Designing a minibinder against protocatechuate 3,4-dioxygenase

The target is a bacterial protocatechuate 3,4-dioxygenase.

Target sequence: MAELVGGFLMPHVPSIPTGGYGEEPWQKEASDKAFAHISKRVEELEADTVIIVGDDHYENFGPRCIPNCLIATGDVGVSAHAQTLGLTGDAIPNNEELAQHILETGYREGVDWAFAKSLDVDHSVAIPYHMSLKRLGVKAIPVYLNCVVAPLIRSRRAFEIGQSIGRAVESWDGVERVVVFGTGGISHWVGSPGMGFVNEEFDRKVLAMVEAGDIDGLIALPDEVILESAGNGALEIKNWLCAMGALPAGTTAETIAYEPIPTWITGCGFAELKPAA

Starting binder: MTKEDFKQGLKWFKENASFGNILVAHNELSQVLYDVELESEEEFEELESLLEFVVRTNRKEALEKLENGEDVGIPGDEEDIEYVKEALKEYLEK

This is the structural model for those sequences.
């Protein structure tokens, strides 16, 4: 029987693979260590499949057409832009049968999944895969939520979609050991006067809510408050809510690392979600 | 947001963006441009041209760092580094 054995929350900002300009060396090092720690934990959990919840960054979708939620049920490649970060290589192996089961379970439960039988993923999926999973040879199921083009997915709905994913995994007849990633955030302004600021107070409050299991508090944050306090990119905490929703009641959480990196325009928060043993 | 707000963000990006943001940011900043309060298509084209200039300038500088052998943290081996150099060269030749 398939089982959700863990979860992780992490950023996916394009600076992660390369670093480069302006950051202190210890900031890049802190990020690398956090991703390496996640990779080691995924290996220790004996995961064979990782569901990666991200948001497309205008490579596949945009203001003209964007699904509110999408699951890749077929071939997964890496987009041309993500490849410029050094994220080159072969296709990402997908667990297509489990992905199809998640899709079908969602339809029975009122989750109106869009699906892609072929998808070249952007950095929101490619970075977490490359930094933590590629060396392990595990399968990855990409999931996209609309965190970027108004009207956005609602925070409560992102969590509910996560719950549907969790039920699908638990009802799957396979033997997969499944981990879920929620990727993006925390404070992250793109293309605005806030660019270069990191709201460390907001970021630490979000991480404290994650550690406390305060799902209702996270859902209650209005999009406008998130946008004003932490920037347009901080809406990606909806991906975190989805990952948290996939794990069973009684799951605990622990911050792995937090590093505010203004030259990356991101407060980089990392956490582990630990189902009860 | 206003045209001047977008220009201030772009100025910050030009002066401070990390290597990875330089490589990918064009799509993201292009989309944010659609949220800018503009009076004409001419203003849109002006900002789009300014964005292109900034991104192009930053990518020239990024390629120079790689050509000088600076360790900018690209994961992988020499082949991955050469791929990024080639992608930057192709972009800049347009």
């Amino acid at each position: 029987m398939a089982e959700l054995v863990g979860g992780f929350l992490m950023p996916h900002v394009p600076s992660i693979p390369t670093g480069g300009y302006g950051e202190e060396p210890w900031q890049k090092e802190a990020s690398d260590k956090a991703f390496a720690h996640i990779s080691k934990r995924v290996e220790e959990l004996e995961a064979d499949t990782v569901i990666i919840v991200g948001d497309d960054h205008y490579e596949n979708f945009g203001p003209r057409c964007i699904p509110n939620c999408l699951i890749a049920t077929g071939d997964v490649g890496v987009s041309a832009h993500a490849q410029t970060l050094g994220l080159t290589g072969d296709a990402i192996p997908n667990n297509e049968e489990l992905a199809q089961h998640i899709l079908e379970t969602g339809y029975r439960e009122g989750v109106d999944w869009a699906f892609a039988k072929s998808l070249d993923v952007d950095h929101s999926v490619a970075i977490p895969y490359h930094m933590s999973l590629k060396r392990l040879g595990v399968k990855a199921i990409p999931v996209y939520l609309n965190c970027v083009v108004a009207p956005l997915i609602r925070s409560r709905r992102a969590f509910e979609i996560g719950q549907s994913i969790g039920r699908a995994v638990e009802s799957w007849d396979g033997v997969e050991r499944v981990v879920v990633f929620g990727t993006g955030g925390i404070s992250h302004w793109v293309g605005s006067p806030g660019m270069g600021f990191v709201n460390e107070e907001f970021d630490r409050k979000v991480l404290a809510m994650v550690e406390a299991g305060d799902i209702d508090g996270l859902i209650a944050l209005p999009d406008e408050v998130i946008l004003e306090s932490a920037g347009n990119g901080a809406l990606e905490i909806k991906n975190w809510l989805c990952a948290m929703g996939a794990l069973p009641a009684g799951t605990t959480a622990e911050t792995i690392a937090y590093e505010p990196i203004p030259t990356w325009i991101t407060g980089c928060g990392f956490a582990e979600l630990k189902p009860a043993a | 947001m206003t045209k001047e707000d977008f220009k201030q963000g772009l100025k910050w990006f030009k002066e401070n963006a990390s290597f990875g943001n330089i490589l990918v940011a064009h799509n993201e900043l292009s989309q944010v441009l659609y949220d800018v309060e503009l009076e004409s298509e001419e203003e849109f084209e002006e900002l789009e041209s300014l964005l292109e200039f900034v991104v192009r300038t930053n990518r020239k500088e990024a390629l120079e760092k790689l050509e000088n052998g600076e360790d900018v943290g690209i994961p992988g081996d020499e082949e991955d580094i050469e791929y990024v150099k080639e992608a930057l060269k192709e972009y800049l030749e347009k």

All the structures and binding outcomes that follow are computed predictions rather than measurements.

Does changing the starting binder by G9→L, S18→Q, F19→W and E61→D reduce its affinity for the target?

Prediction: Yes, sharply, and the starting design remains the current lead. Binder S18 originally hydrogen-bonds to target S15 and, backbone to backbone, to target T263. Binder F19 rests against target G20, G9 grazes target S192 and M195, and E61 makes no lasting contact. The candidate has no reliable bound structure. Three larger side chains may crowd the interface, but their effects cannot be separated.

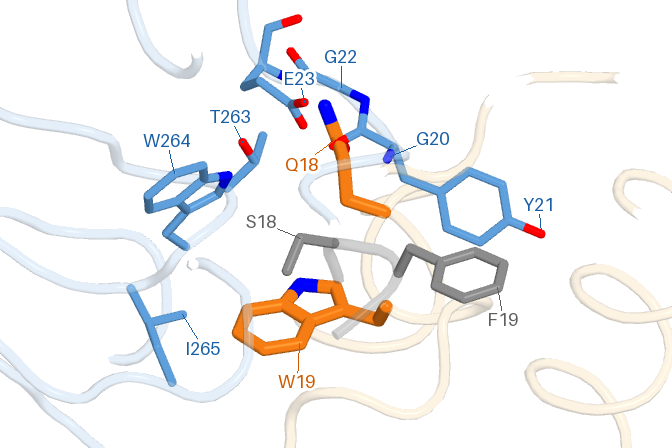
Binder S18→Q and F19→W are overlaid on the earlier pose, with old side chains gray, new ones orange, and target residues including G20, Y21 and T263 blue. Throughout, dashed lines are the polar contacts of just the one model drawn; only those that persist from model to model count as bonds in the text.

What is the call on S18→T, N21→Y, L23→V and V24→T in the binder: keep, cut, or indifferent?

Prediction: Keep; modelled binding improves, and this candidate becomes the current lead. Binder T18 gives up the backbone bond to target T263, but retains the hydrogen bond to S15 and packs against target S15, G20 and W264. Binder Y21 trades asparagine's bond to target S15 for contact with target P14 and I265, nonpolar partners that suit an aromatic ring.

Binder V23 reaches target T84 as well as L85, while T24 still lies against target P14 and L85. Elsewhere, binder W12 and N27 gain hydrogen bonds to the backbones of target M195 and Y58, respectively, and binder Y83 loses its bond to target Q83. Broader packing plausibly explains the gain, though no single change can take the credit.

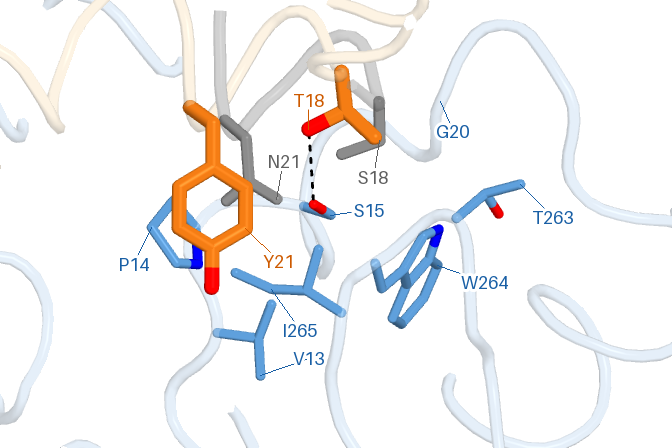
Binder S18→T and N21→Y are shown with target P14, S15, G20, W264 and I265.

Will the target be bound less tightly after F6→Y and G9→E?

Prediction: Yes, much less tightly, so neither change stays. In the binder's first helix, F6 skims target G191, and G9 lies just off the target's G191, S192, P193 and M195. The candidate cannot be placed on the target with confidence. Both leucine and glutamate at position 9 appear in poor candidates, suggesting little room for a side chain, although neither is tested alone.

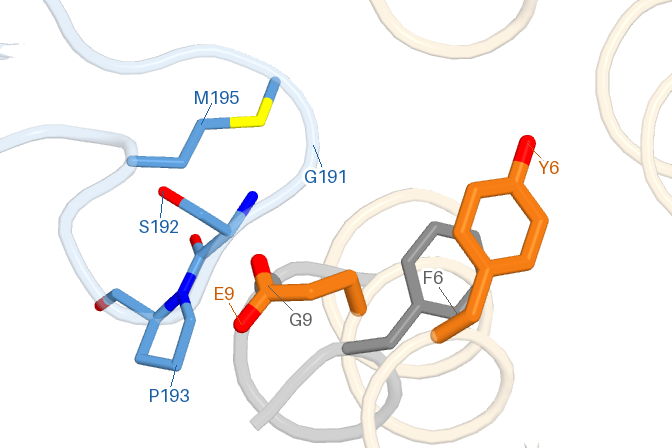
Binder G9→E and F6→Y are shown with target G191, S192, P193 and M195.

After F6→L and F19→V, does the binder hold the target more or less avidly?

Prediction: Far less avidly, it seems, and the current lead stands. Binder F19, in the second helix, leans on target T18, while F6 only brushes target G191. No dependable pose emerges afterward. Replacing both rings with smaller side chains may remove packing at the interface or within the binder itself.

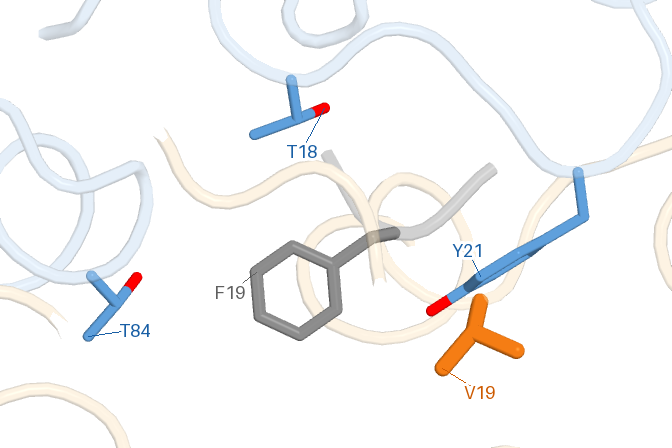
Binder F19→V is overlaid on the earlier pose beside target T18, Y21 and T84.

How does a candidate with V55→I, K65→R and Y83→F stack up against the current lead on binding?

Prediction: Ahead of it, and all three changes carry forward. In the binder's third helix, position 55 has no steady target contact either way, and R65 grazes target Y21 just as lysine does. In the fourth helix, F83 lacks tyrosine's hydroxyl and keeps its contact with target Q83, but drops those with T84 and T88. Binder W12 also loses its hydrogen bond to target M195, and V72 its contact with target Y21. These contacts do not explain the improvement.

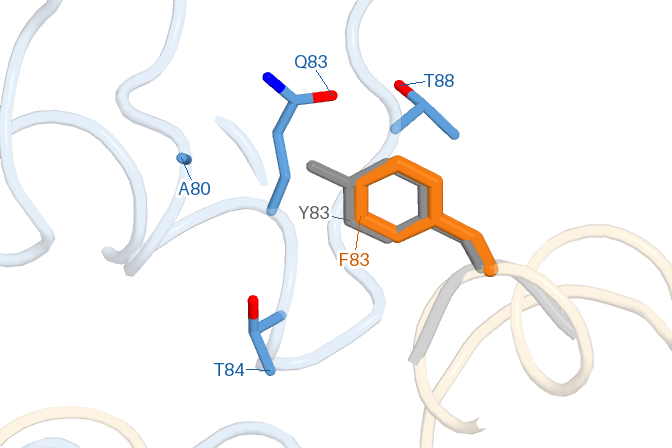
Binder Y83→F is shown with target A80, Q83, T84 and T88.

Assume T18→G and F19→K are introduced into the binder. Is binding predicted to drop?

Prediction: Yes, steeply, and the pair is discarded. Glycine removes the side chain from binder T18, the loop residue that hydrogen-bonds to target S15 and nestles against target G20 and W264. Lysine puts a flexible, charged chain where binder F19 meets target T18. Either loss could matter, but there is no trustworthy new structure to consult.

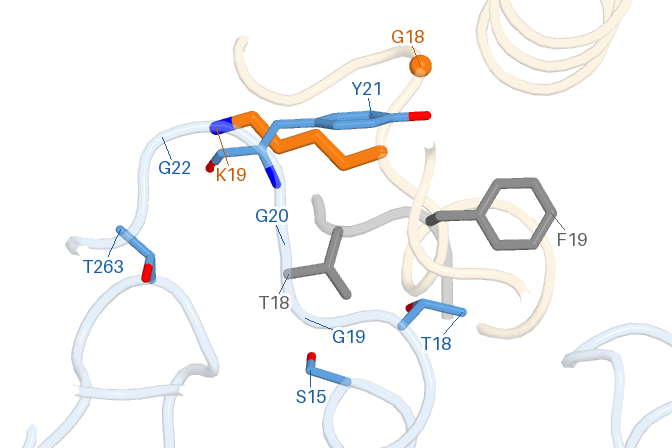
Binder T18→G and F19→K are overlaid on the earlier pose beside target S15, T18, G20 and Y21.

Do the binder changes Y21→F, E28→I, L29→M and G73→D reduce affinity?

Prediction: Yes, computed affinity falls a long way, and the current lead is retained. Binder F21 keeps tyrosine's contacts with target V13, P14 and I265. Binder I28 still meets target V190 but exchanges Y58 for H57. Two marginal binder positions engage more closely, M29 with target G191 and D73 with target T18 and K28. Packing alone offers no clear cause; losing the hydroxyl at 21 or the negative charge at 28 may contribute.

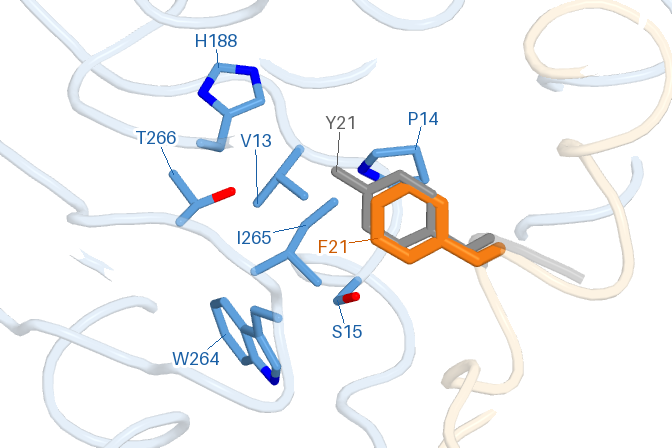
Binder Y21→F is shown with target residues including V13, P14, H188 and I265.

Keep, cut, or indifferent: what is the verdict on binder changes G20→V, E28→N, R65→M and V72→N?

Prediction: Cut; expected binding is much worse. In the current lead, binder E28 lies against target Y58 and V190. The other binder residues make only glancing contacts: G20 with target P14, T18 and L85, R65 with target Y21, and V72 with target T18. The candidate finds no convincing pose. Valine may crowd the space beside glycine, and asparagine lacks glutamate's reach and charge.

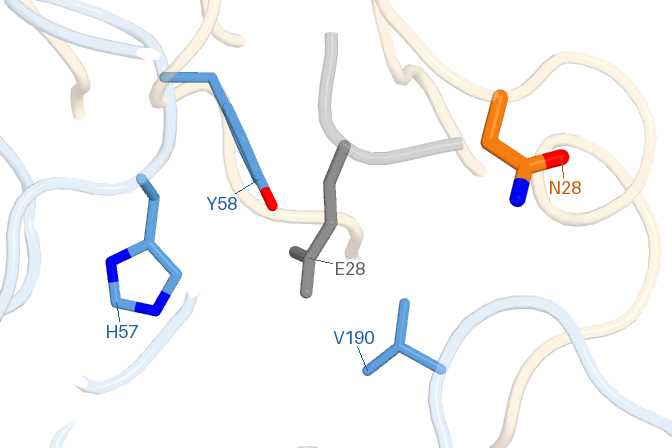
Binder E28→N is overlaid on the earlier pose beside target H57, Y58 and V190.

Will the binder grip the target less tightly after L10→T, R65→H and P75→Q?

Prediction: Yes, far less tightly, so nothing carries forward. Binder P75 sits in a loop against target P17 and G86, while L10 and R65 lightly touch target M195 and Y21, respectively. The new arrangement is too uncertain to read. Proline's rigid ring may shape that loop in a way flexible glutamine cannot, though the other changes could also be responsible.

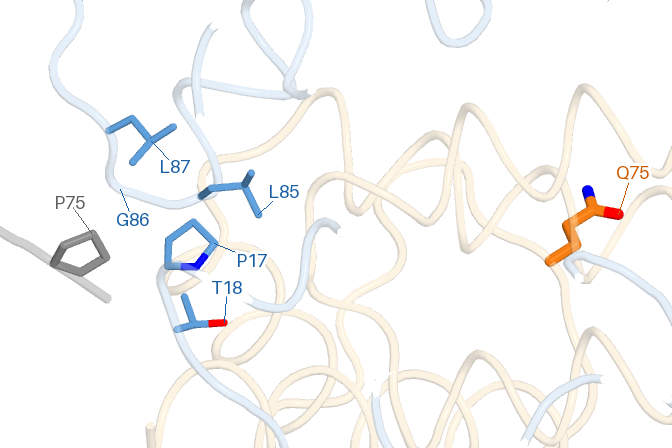
Binder P75→Q is overlaid on the earlier pose beside target P17, T18, L85 and G86.

With W12→I, N27→F, R65→F and I74→W, does the binder bind more or less avidly?

Prediction: Much less avidly, it appears, and the current lead stays. Binder W12 spreads across target M195, G196 and I265, and N27 hydrogen-bonds to the backbone of target Y58. Binder R65 skims target Y21, as I74 does target T18, L85 and G86. With no credible new pose, the likely costs are inferred: isoleucine covers less surface than tryptophan, phenylalanine cannot make asparagine's side-chain hydrogen bonds, and the added rings may not fit.

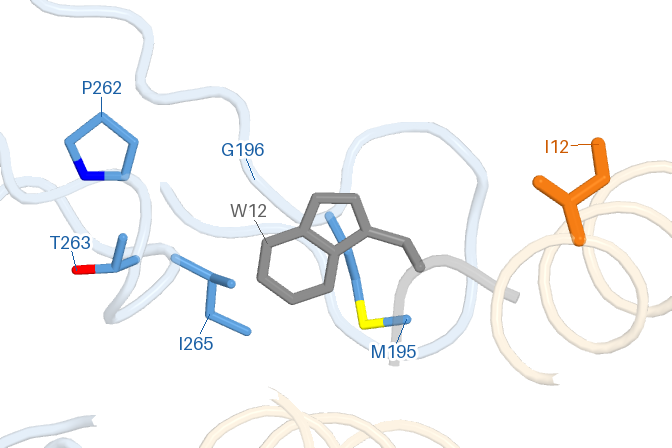
Binder W12→I is overlaid on the earlier pose beside target M195, G196 and I265.

How does a binder carrying Y21→N, V23→L and L33→I compare with the current lead on binding?

Prediction: Far behind it, and the candidate is set aside. Binder N21 hydrogen-bonds to the backbone of target T263 instead of packing against target V13, P14 and I265. Binder L23 keeps target L85 but swaps T84 for T18, and position 33 has no steady contact before or after.

The binder also shifts. Its H26 meets target H81, L29 meets target M195, and E28 hydrogen-bonds to target H188, while binder M1 leaves target S192 and binder T18 loses target S15. Since two changes restore starting residues, the result suggests that binder Y21, V23 or both help set the favored pose.

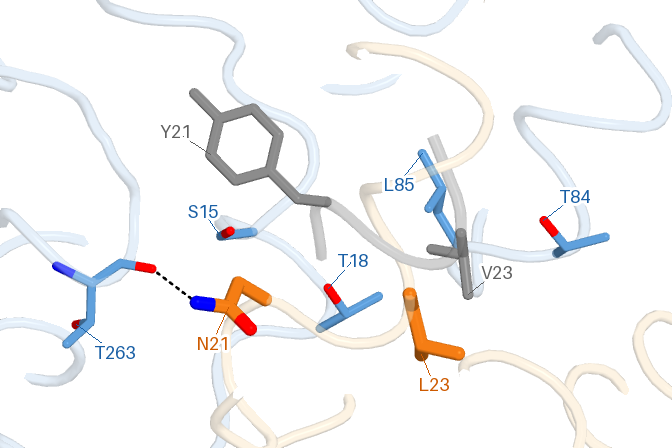
Binder Y21→N and V23→L are shown with the old binder overlaid on the new pose, beside target S15, T18, T84, L85 and T263.

Suppose the binder receives E28→K, V32→L and I74→V. Is binding expected to drop?

Prediction: Yes, by a wide margin, so none is adopted. The contacts hardly register this: binder K28 still meets target Y58 and V190, L32 still meets target G191, and V74 still grazes target T18, though no longer L85 or G86. Binder W12 even regains its hydrogen bond to the backbone of target M195. The charge reversal at 28 is a plausible cause, since the candidates with isoleucine and asparagine there also lose the negative charge and fare badly.

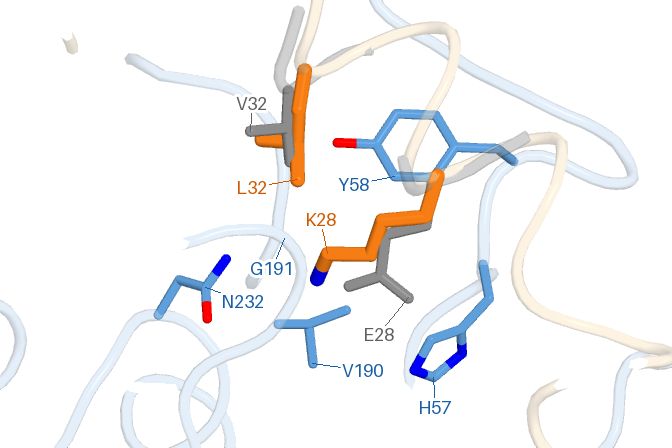
Binder E28→K and V32→L are shown with target H57, Y58, V190 and G191.

Do P75→V, F83→S, V84→T and A87→V lower the binder's affinity?

Prediction: Yes, modelled affinity is greatly reduced, and the current lead holds. Binder V75 retains target P17 but loses G86, and the small, polar S83 gives up the ring's contact with target Q83. Binder position 84 stays against target T84, which V87 now meets more fully than alanine does. That extra packing apparently fails to offset the losses.

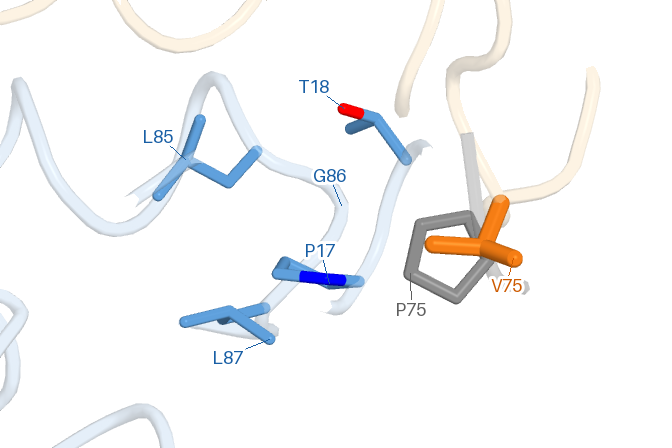
Binder P75→V is shown with target P17, T18, L85 and G86.

What is the call on N27→E and R56→K: keep, cut, or indifferent?

Prediction: Keep; computed binding improves, and both changes join the current lead. In the binder's second helix, E27 replaces asparagine's hydrogen bond to the backbone of target Y58 with one to target H81, and packs against both residues. Binder V23 gains contact with target H81, T24 with target H123, and V72 with target Y21. Binder position 56 has no steady contact in either form. Glutamate's longer reach and ability to accept a hydrogen bond from histidine make it the likelier contributor, although it is not tested alone.

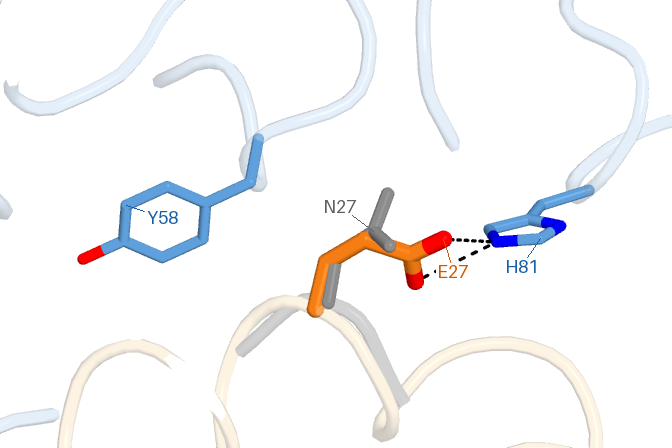
Binder N27→E is shown with target Y58 and H81.

This last candidate is the best overall, with a confidently modelled interface and far better predicted binding than the start. It carries S18→T, N21→Y, L23→V, V24→T, N27→E, V55→I, R56→K, K65→R and Y83→F.

Final binder: MTKEDFKQGLKWFKENATFGYIVTAHEELSQVLYDVELESEEEFEELESLLEFVIKTNRKEALERLENGEDVGIPGDEEDIEFVKEALKEYLEK

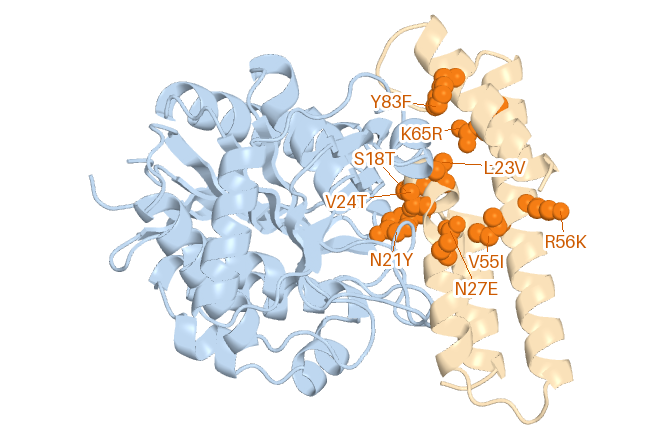
The whole final complex shows the target in pale blue and the binder in pale orange, with side chains that differ from the start as orange spheres.

The predictions favor an interface centered on the binder's second helix and the loop before it, though every preference here rests on changes made in groups. They favor threonine at 18 to hydrogen-bond with target S15, phenylalanine at 19 against target T18 and Y21, and tyrosine at 21 over the nonpolar target V13, P14 and I265. Compact, branched side chains at 23 and 24 suit the surface around target L85, while glutamates at 27 and 28 flank target Y58 and reach H81 and V190, respectively.

Around that center, the favored binder keeps a broad tryptophan at 12 against target M195, proline at 75 against target P17 and G86, and an aromatic ring at 83 against target Q83. The predictions argue against adding bulk at binder glycines 9 and 20, replacing the interface aromatics with smaller side chains, and removing the negative charge at 28.